The site on LolB, an outer-membrane lipoprotein of Gammaproteobacteria, poses a problem of mixed chemistry. Leucines and valines lie among glutamines and acidic residues, so a binder must cover nonpolar surface without stranding polar groups away from water. The binder here is a 126-residue nanobody. All structures and outcomes below are computed, and none is measured.

Target sequence: MIMLFRSFAYGLLVTLLSACVQTTIEQPAVRAKKLTDATPWQARGKILVSTENERQTLRFTWSHLSEEQDRVELSDTLGLQSVTLIKDSDRYYQENNKGQRVLLTANMLEQPLADVLSSLPDDIAQLLTGAASSNRQVTSQVVRWSSSAQFATPEELRVNFGDYSLKIMIHQWDIDSGE

Starting nanobody: QVQLVETGGGLVQPGGSLRLSCTASGFLFFLYAMNWVRQAPGKGLEWLSGISGSGGSTYYADSVKGRFTISRDNAKNTLYLQMNSLQPDDTAVYFCAKPQVVSPRPRIDLDAIYYWGQGTQVTVSS

Numbering is sequential along each chain, not by an antibody scheme. Target residues are marked "LolB", and all others belong to the nanobody. Each candidate derives from the current lead, initially the starting design.

## Candidate 1

When V102->F/R107->W is introduced in CDR3, the predicted complex is weaker. F102 keeps the backbone hydrogen bond to LolB Q94 but loses valine's packing there, and W107 gives up arginine's contact with LolB M108. Either loss could be responsible, and neither substitution is kept.

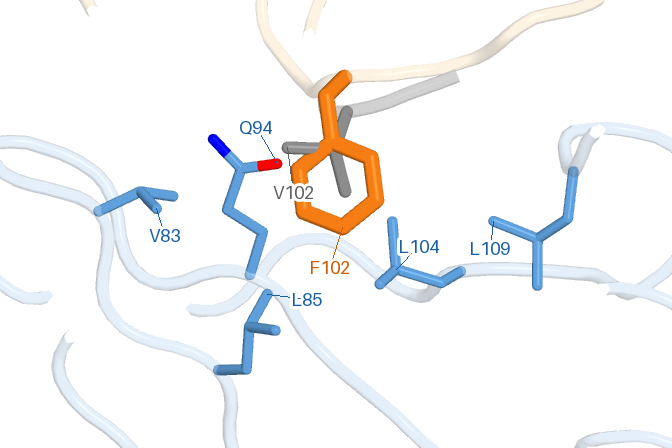
V102->F near LolB V83, Q94 and L104, with the old side chain gray, the new one orange and target residues blue. Only one of the repeated predictions is pictured each time, with dashes for its possible hydrogen bonds; the text follows the consensus of the predictions, so the two can differ.

## Candidate 2

Y32->L appears strongly detrimental to predicted binding. This CDR1 tyrosine hydrogen-bonds to LolB Q94, which a leucine side chain cannot do. The variant has no reliably modelled placement, and Y32 stays.

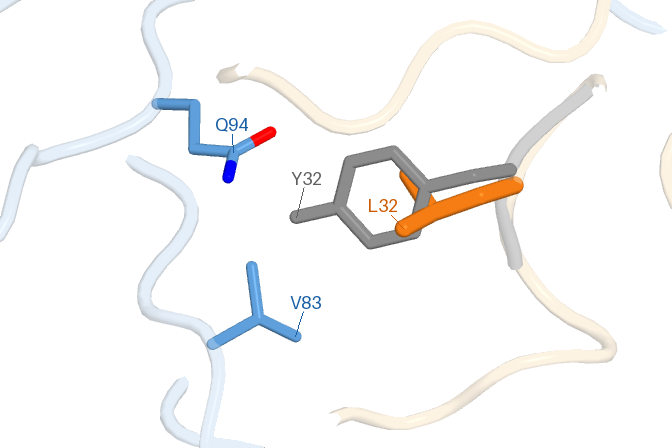
Y32->L beside LolB V83 and Q94.

## Candidate 3

What R105->L does to predicted binding is leave it about as is. In CDR3, arginine rests against LolB L109, and leucine against LolB L109 and E110. The charge therefore seems dispensable, but the current lead is unchanged.

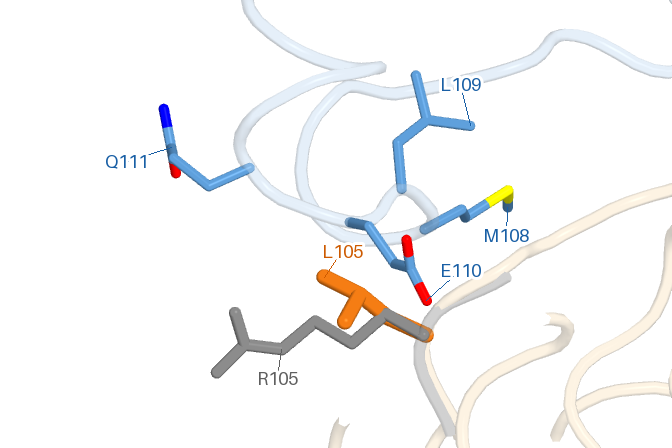
R105->L alongside LolB M108, L109 and E110.

## Candidate 4

The S54->W/V102->N variant's computed affinity is lower than the current lead's. In CDR2, S54 contacts only LolB Y164, whereas tryptophan also reaches LolB V49, T51, Q56 and their neighbors. However, the nanobody shifts: N102 trades the bond to LolB Q94 for contact with LolB Q111, and S103 and P104 lose interactions with LolB M108 through E110. The new surface apparently fails to offset these losses, and the pair is dropped.

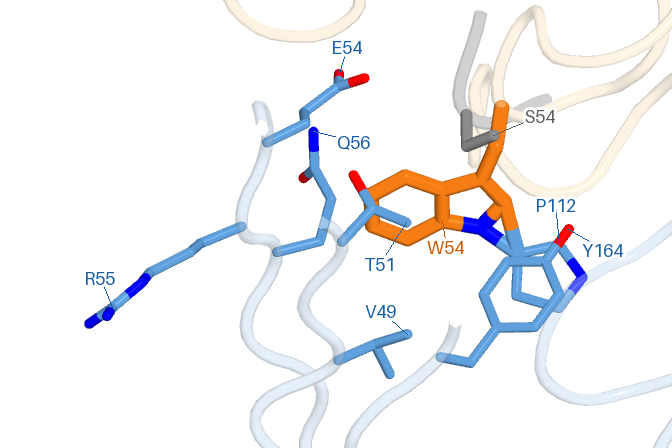
S54->W among LolB V49, T51, Q56 and Y164.

## Candidate 5

When V102->G is introduced, the modelled complex is weaker, so valine stays. V102 meets LolB Q94 through both packing and a backbone hydrogen bond. Glycine removes the side chain and may loosen CDR3, although the variant's placement is too uncertain to confirm this.

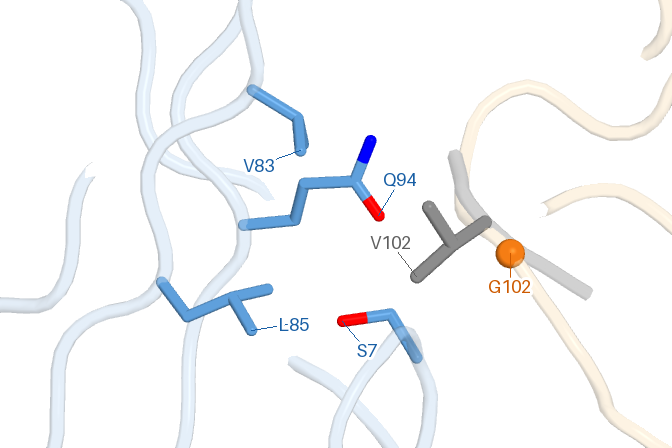
V102->G near LolB V83, L85 and Q94.

## Candidate 6

G26->N/V101->R appears highly detrimental to computed binding and is rejected. G26 in CDR1 only grazes LolB Q81, while V101 in CDR3 nestles against LolB Q94, V102 and L104. A long, charged side chain plausibly suits that largely nonpolar patch poorly, but no dependable structure emerges and neither substitution is isolated.

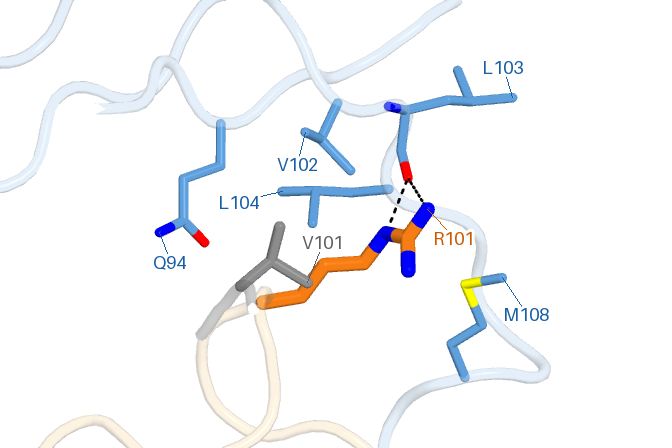
V101->R facing LolB Q94, V102 and L104.

## Candidate 7

What F30->R/P104->I does to predicted binding is weaken it. F30 in CDR1 lies against LolB Q56 and L58, and P104 in CDR3 against LolB L109, E110 and L113. The new contacts are uncertain, so the cost could come from losing either the aromatic ring or proline's shape. Both originals stay.

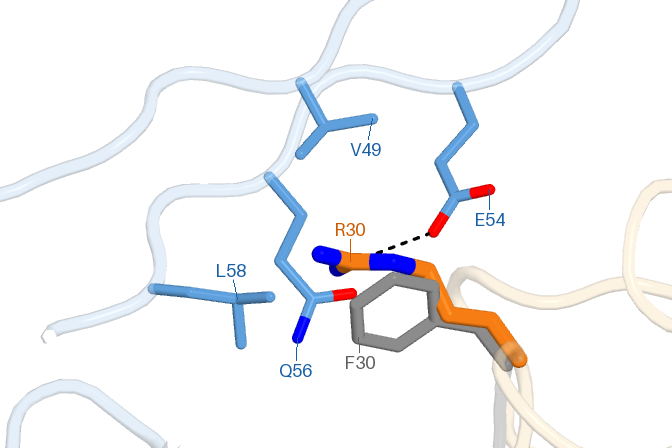
F30->R near LolB V49, Q56 and L58.

## Candidate 8

Seemingly, the L28->I variant's predicted affinity is higher than the current lead's. This CDR1 position still meets LolB L58, S75, Q81 and S82, but no longer LolB D76. Elsewhere V101 gains contact with LolB M108, while V102 and R105 lose packing on LolB Q94 and L109, respectively. Branching nearer the backbone may fit better, though the contacts offer no clear explanation. I28 is carried forward.

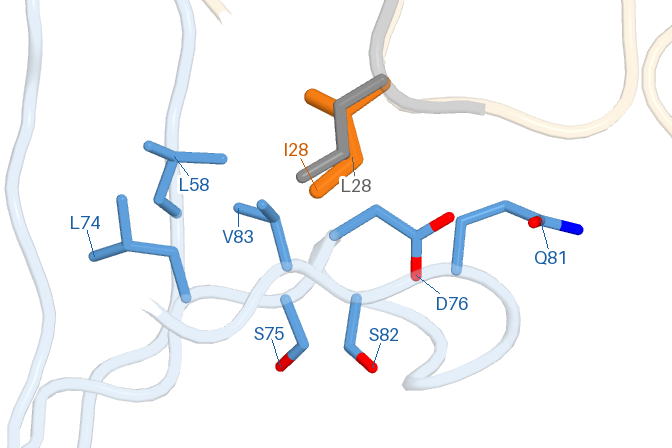
L28->I against LolB L58, S75, D76 and Q81.

## Candidate 9

When L31->V is introduced in CDR1, the computed complex is weaker. Both side chains only brush LolB L58 and V83, so local contacts do not explain the result. V101 loses its contact with LolB M108, suggesting an indirect effect. L31 is retained.

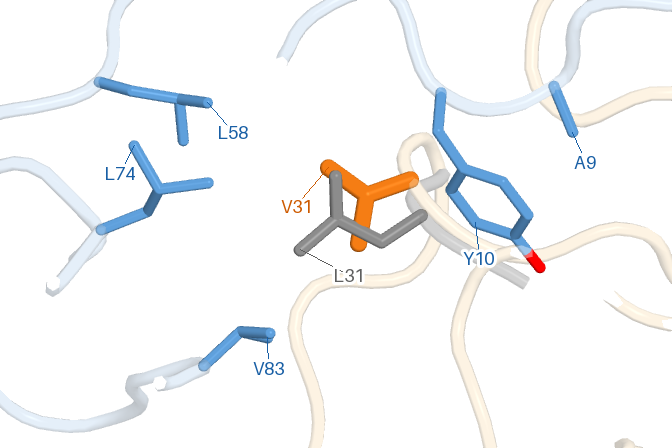
L31->V near LolB L58, L74 and V83.

## Candidate 10

S103->L appears beneficial to predicted binding. In the current lead this CDR3 serine lightly touches LolB M108 and L109, and leucine merely skims the latter. The gains lie nearby: Q100 forms a backbone hydrogen bond to LolB Q94, and V102 packs against LolB V83 and Q94. Leucine may therefore help seat the loop, and it joins I28 in the current lead.

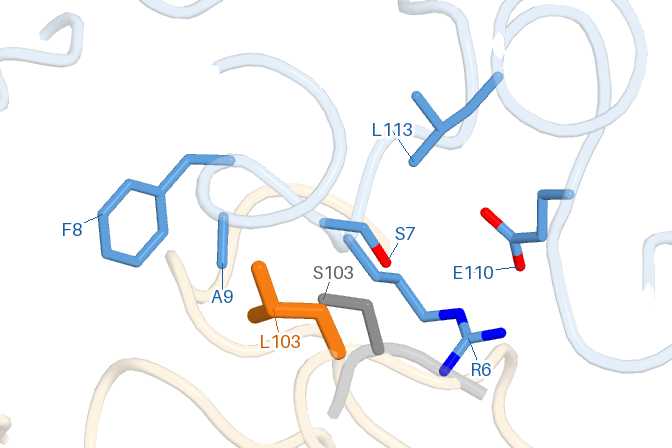
S103->L with LolB F8, E110 and L113.

## Candidate 11

What S57->L/V101->S does to modelled binding is weaken it greatly. S57 in CDR2 has no persistent target contact, whereas V101 sits against LolB V102, L104 and M108. Placing polar serine on that hydrophobic patch is the likelier cause, though the substitutions are not separated and the variant cannot be positioned with confidence. Both are discarded.

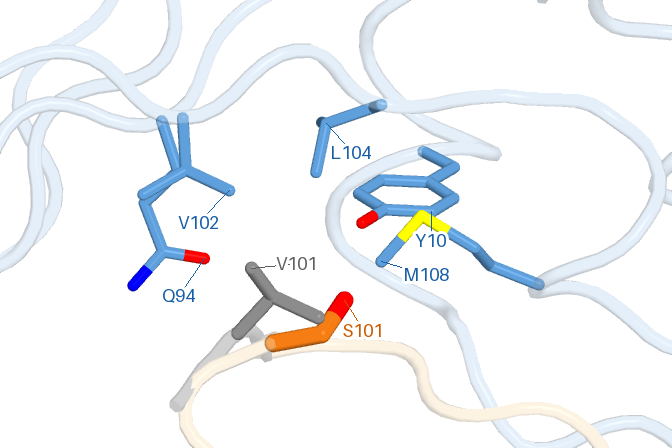
V101->S, laid onto the earlier design's pose, near LolB V102, L104 and M108.

## Candidate 12

The Y32->L variant's predicted affinity, now with I28 and L103 present, is far lower than the current lead's. The hydrogen bond to LolB Q94 disappears, and leucine finds no lasting contact in its place. The same penalty in two backgrounds suggests that tyrosine's reach and hydroxyl matter, and it is kept.

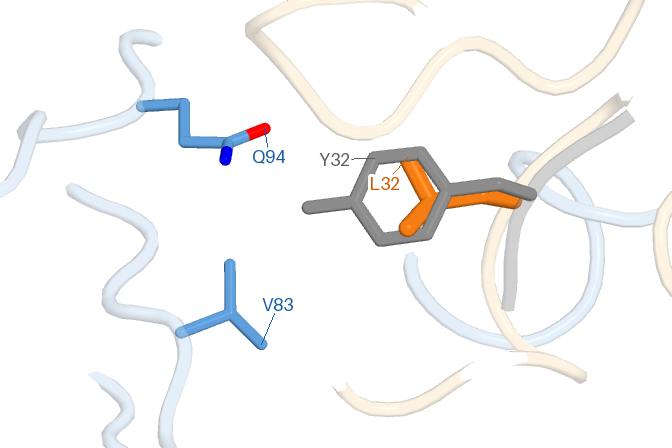
Y32->L next to LolB V83 and Q94.

## Candidate 13

When F30->Q is introduced, the predicted complex is much weaker. Phenylalanine spans LolB V49, Q56 and L58, but glutamine retains only LolB Q56, and the nanobody moves. Both lost partners are aliphatic, which suggests that the ring serves as a hydrophobic anchor. F30 stays.

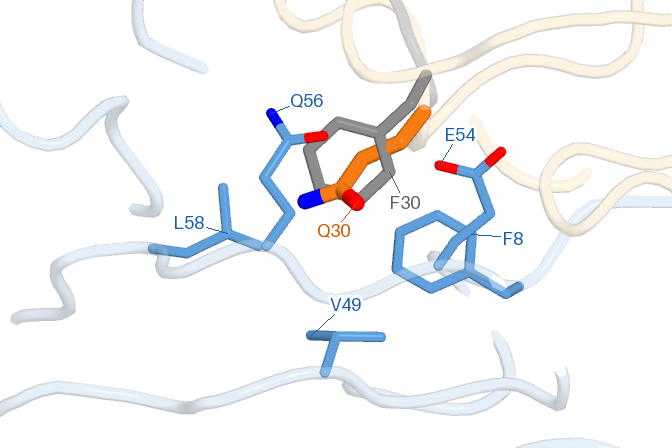
F30->Q opposite LolB V49, Q56 and L58.

## Candidate 14

G53->A/P104->A appears beneficial to computed binding. In CDR2, G53 makes no stable contact, while alanine grazes LolB E110 and Y164. A104 keeps proline's light touch on LolB M108 and L109 and extends it to LolB E110. The neighbors change more: S54 gains hydrogen bonds to LolB D163 and, through its own backbone, LolB Y164, while R105 packs against LolB M108. Altered backbone flexibility may let both loops settle, though neither substitution can be credited alone. Both enter the current lead.

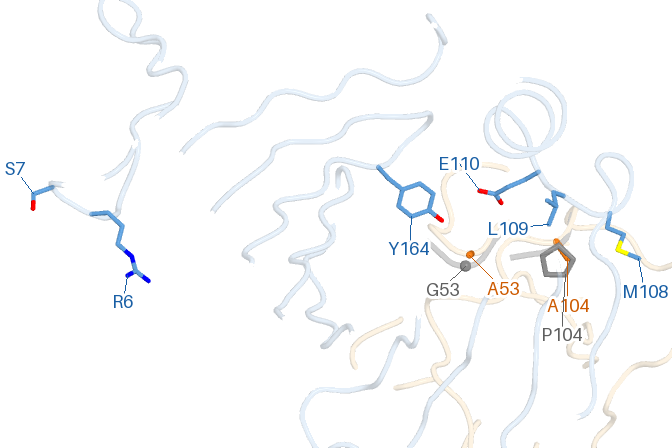
G53->A/P104->A near LolB M108, L109, E110 and Y164.

## Candidate 15

What R105->T does to predicted binding is leave it essentially unchanged. Arginine now lies along LolB N107 through L109 and hydrogen-bonds to the backbone of LolB N107 and L109. Threonine keeps only the packing and backbone-to-backbone bond with LolB M108, so arginine's extra bonds seem to add little net benefit. The current lead stands.

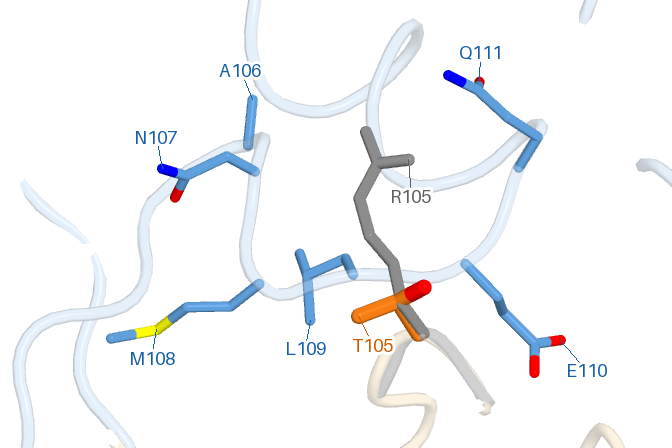
R105->T beside LolB N107, M108 and L109.

## Candidate 16

Seemingly, the R105->L variant's computed affinity is about the same as the current lead's. Leucine loses arginine's side-chain hydrogen bonds but contacts LolB M108 and L109 and preserves the backbone bond to the former. That bond needs no particular side chain, which may explain the tolerance. R105 is retained.

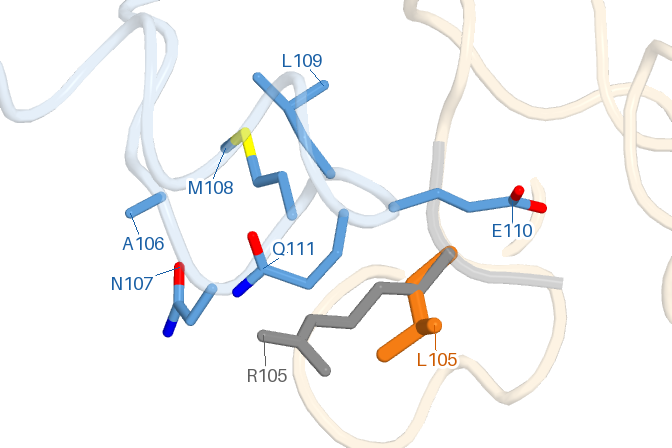
R105->L beside LolB N107, M108 and L109.

## The resulting design and the site's preferences

The best design is candidate 14, which carries L28->I/G53->A/S103->L/P104->A. It is predicted to bind far better than the start, with a confidently modelled interface.

Final sequence: QVQLVETGGGLVQPGGSLRLSCTASGFIFFLYAMNWVRQAPGKGLEWLSGISASGGSTYYADSVKGRFTISRDNAKNTLYLQMNSLQPDDTAVYFCAKPQVVLARPRIDLDAIYYWGQGTQVTVSS

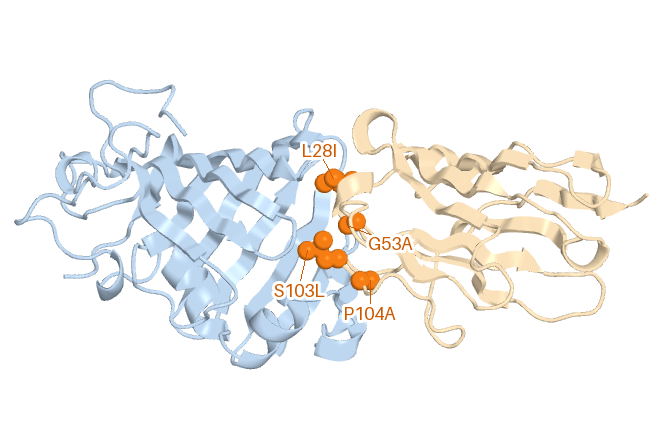
The whole final complex, with LolB pale blue, the nanobody pale orange and the side chains that differ from the start as orange spheres.

In CDR1, the predictions favor isoleucine at 28 and phenylalanine at 30 around LolB L58, leucine over valine at 31, and tyrosine at 32 bonding to LolB Q94. In CDR3, they favor valines at 101 and 102, covering LolB V83, V102 and L104, while the backbone at 100 and 102 also bonds to LolB Q94.

Leucine is preferred at 103, where it ultimately meets LolB E110 and L113, and alanines are preferred as a pair at 53 and 104. S54 and framework N74 supply hydrogen bonds to LolB D163 and E54, respectively. Position 105 accepts arginine, leucine or threonine.

The predictions argue against glutamine at 30, leucine at 32 and glycine at 102. Less directly, from paired substitutions, they also disfavor polar or charged residues at 101 and added bulk that comes at the expense of CDR3's existing contacts.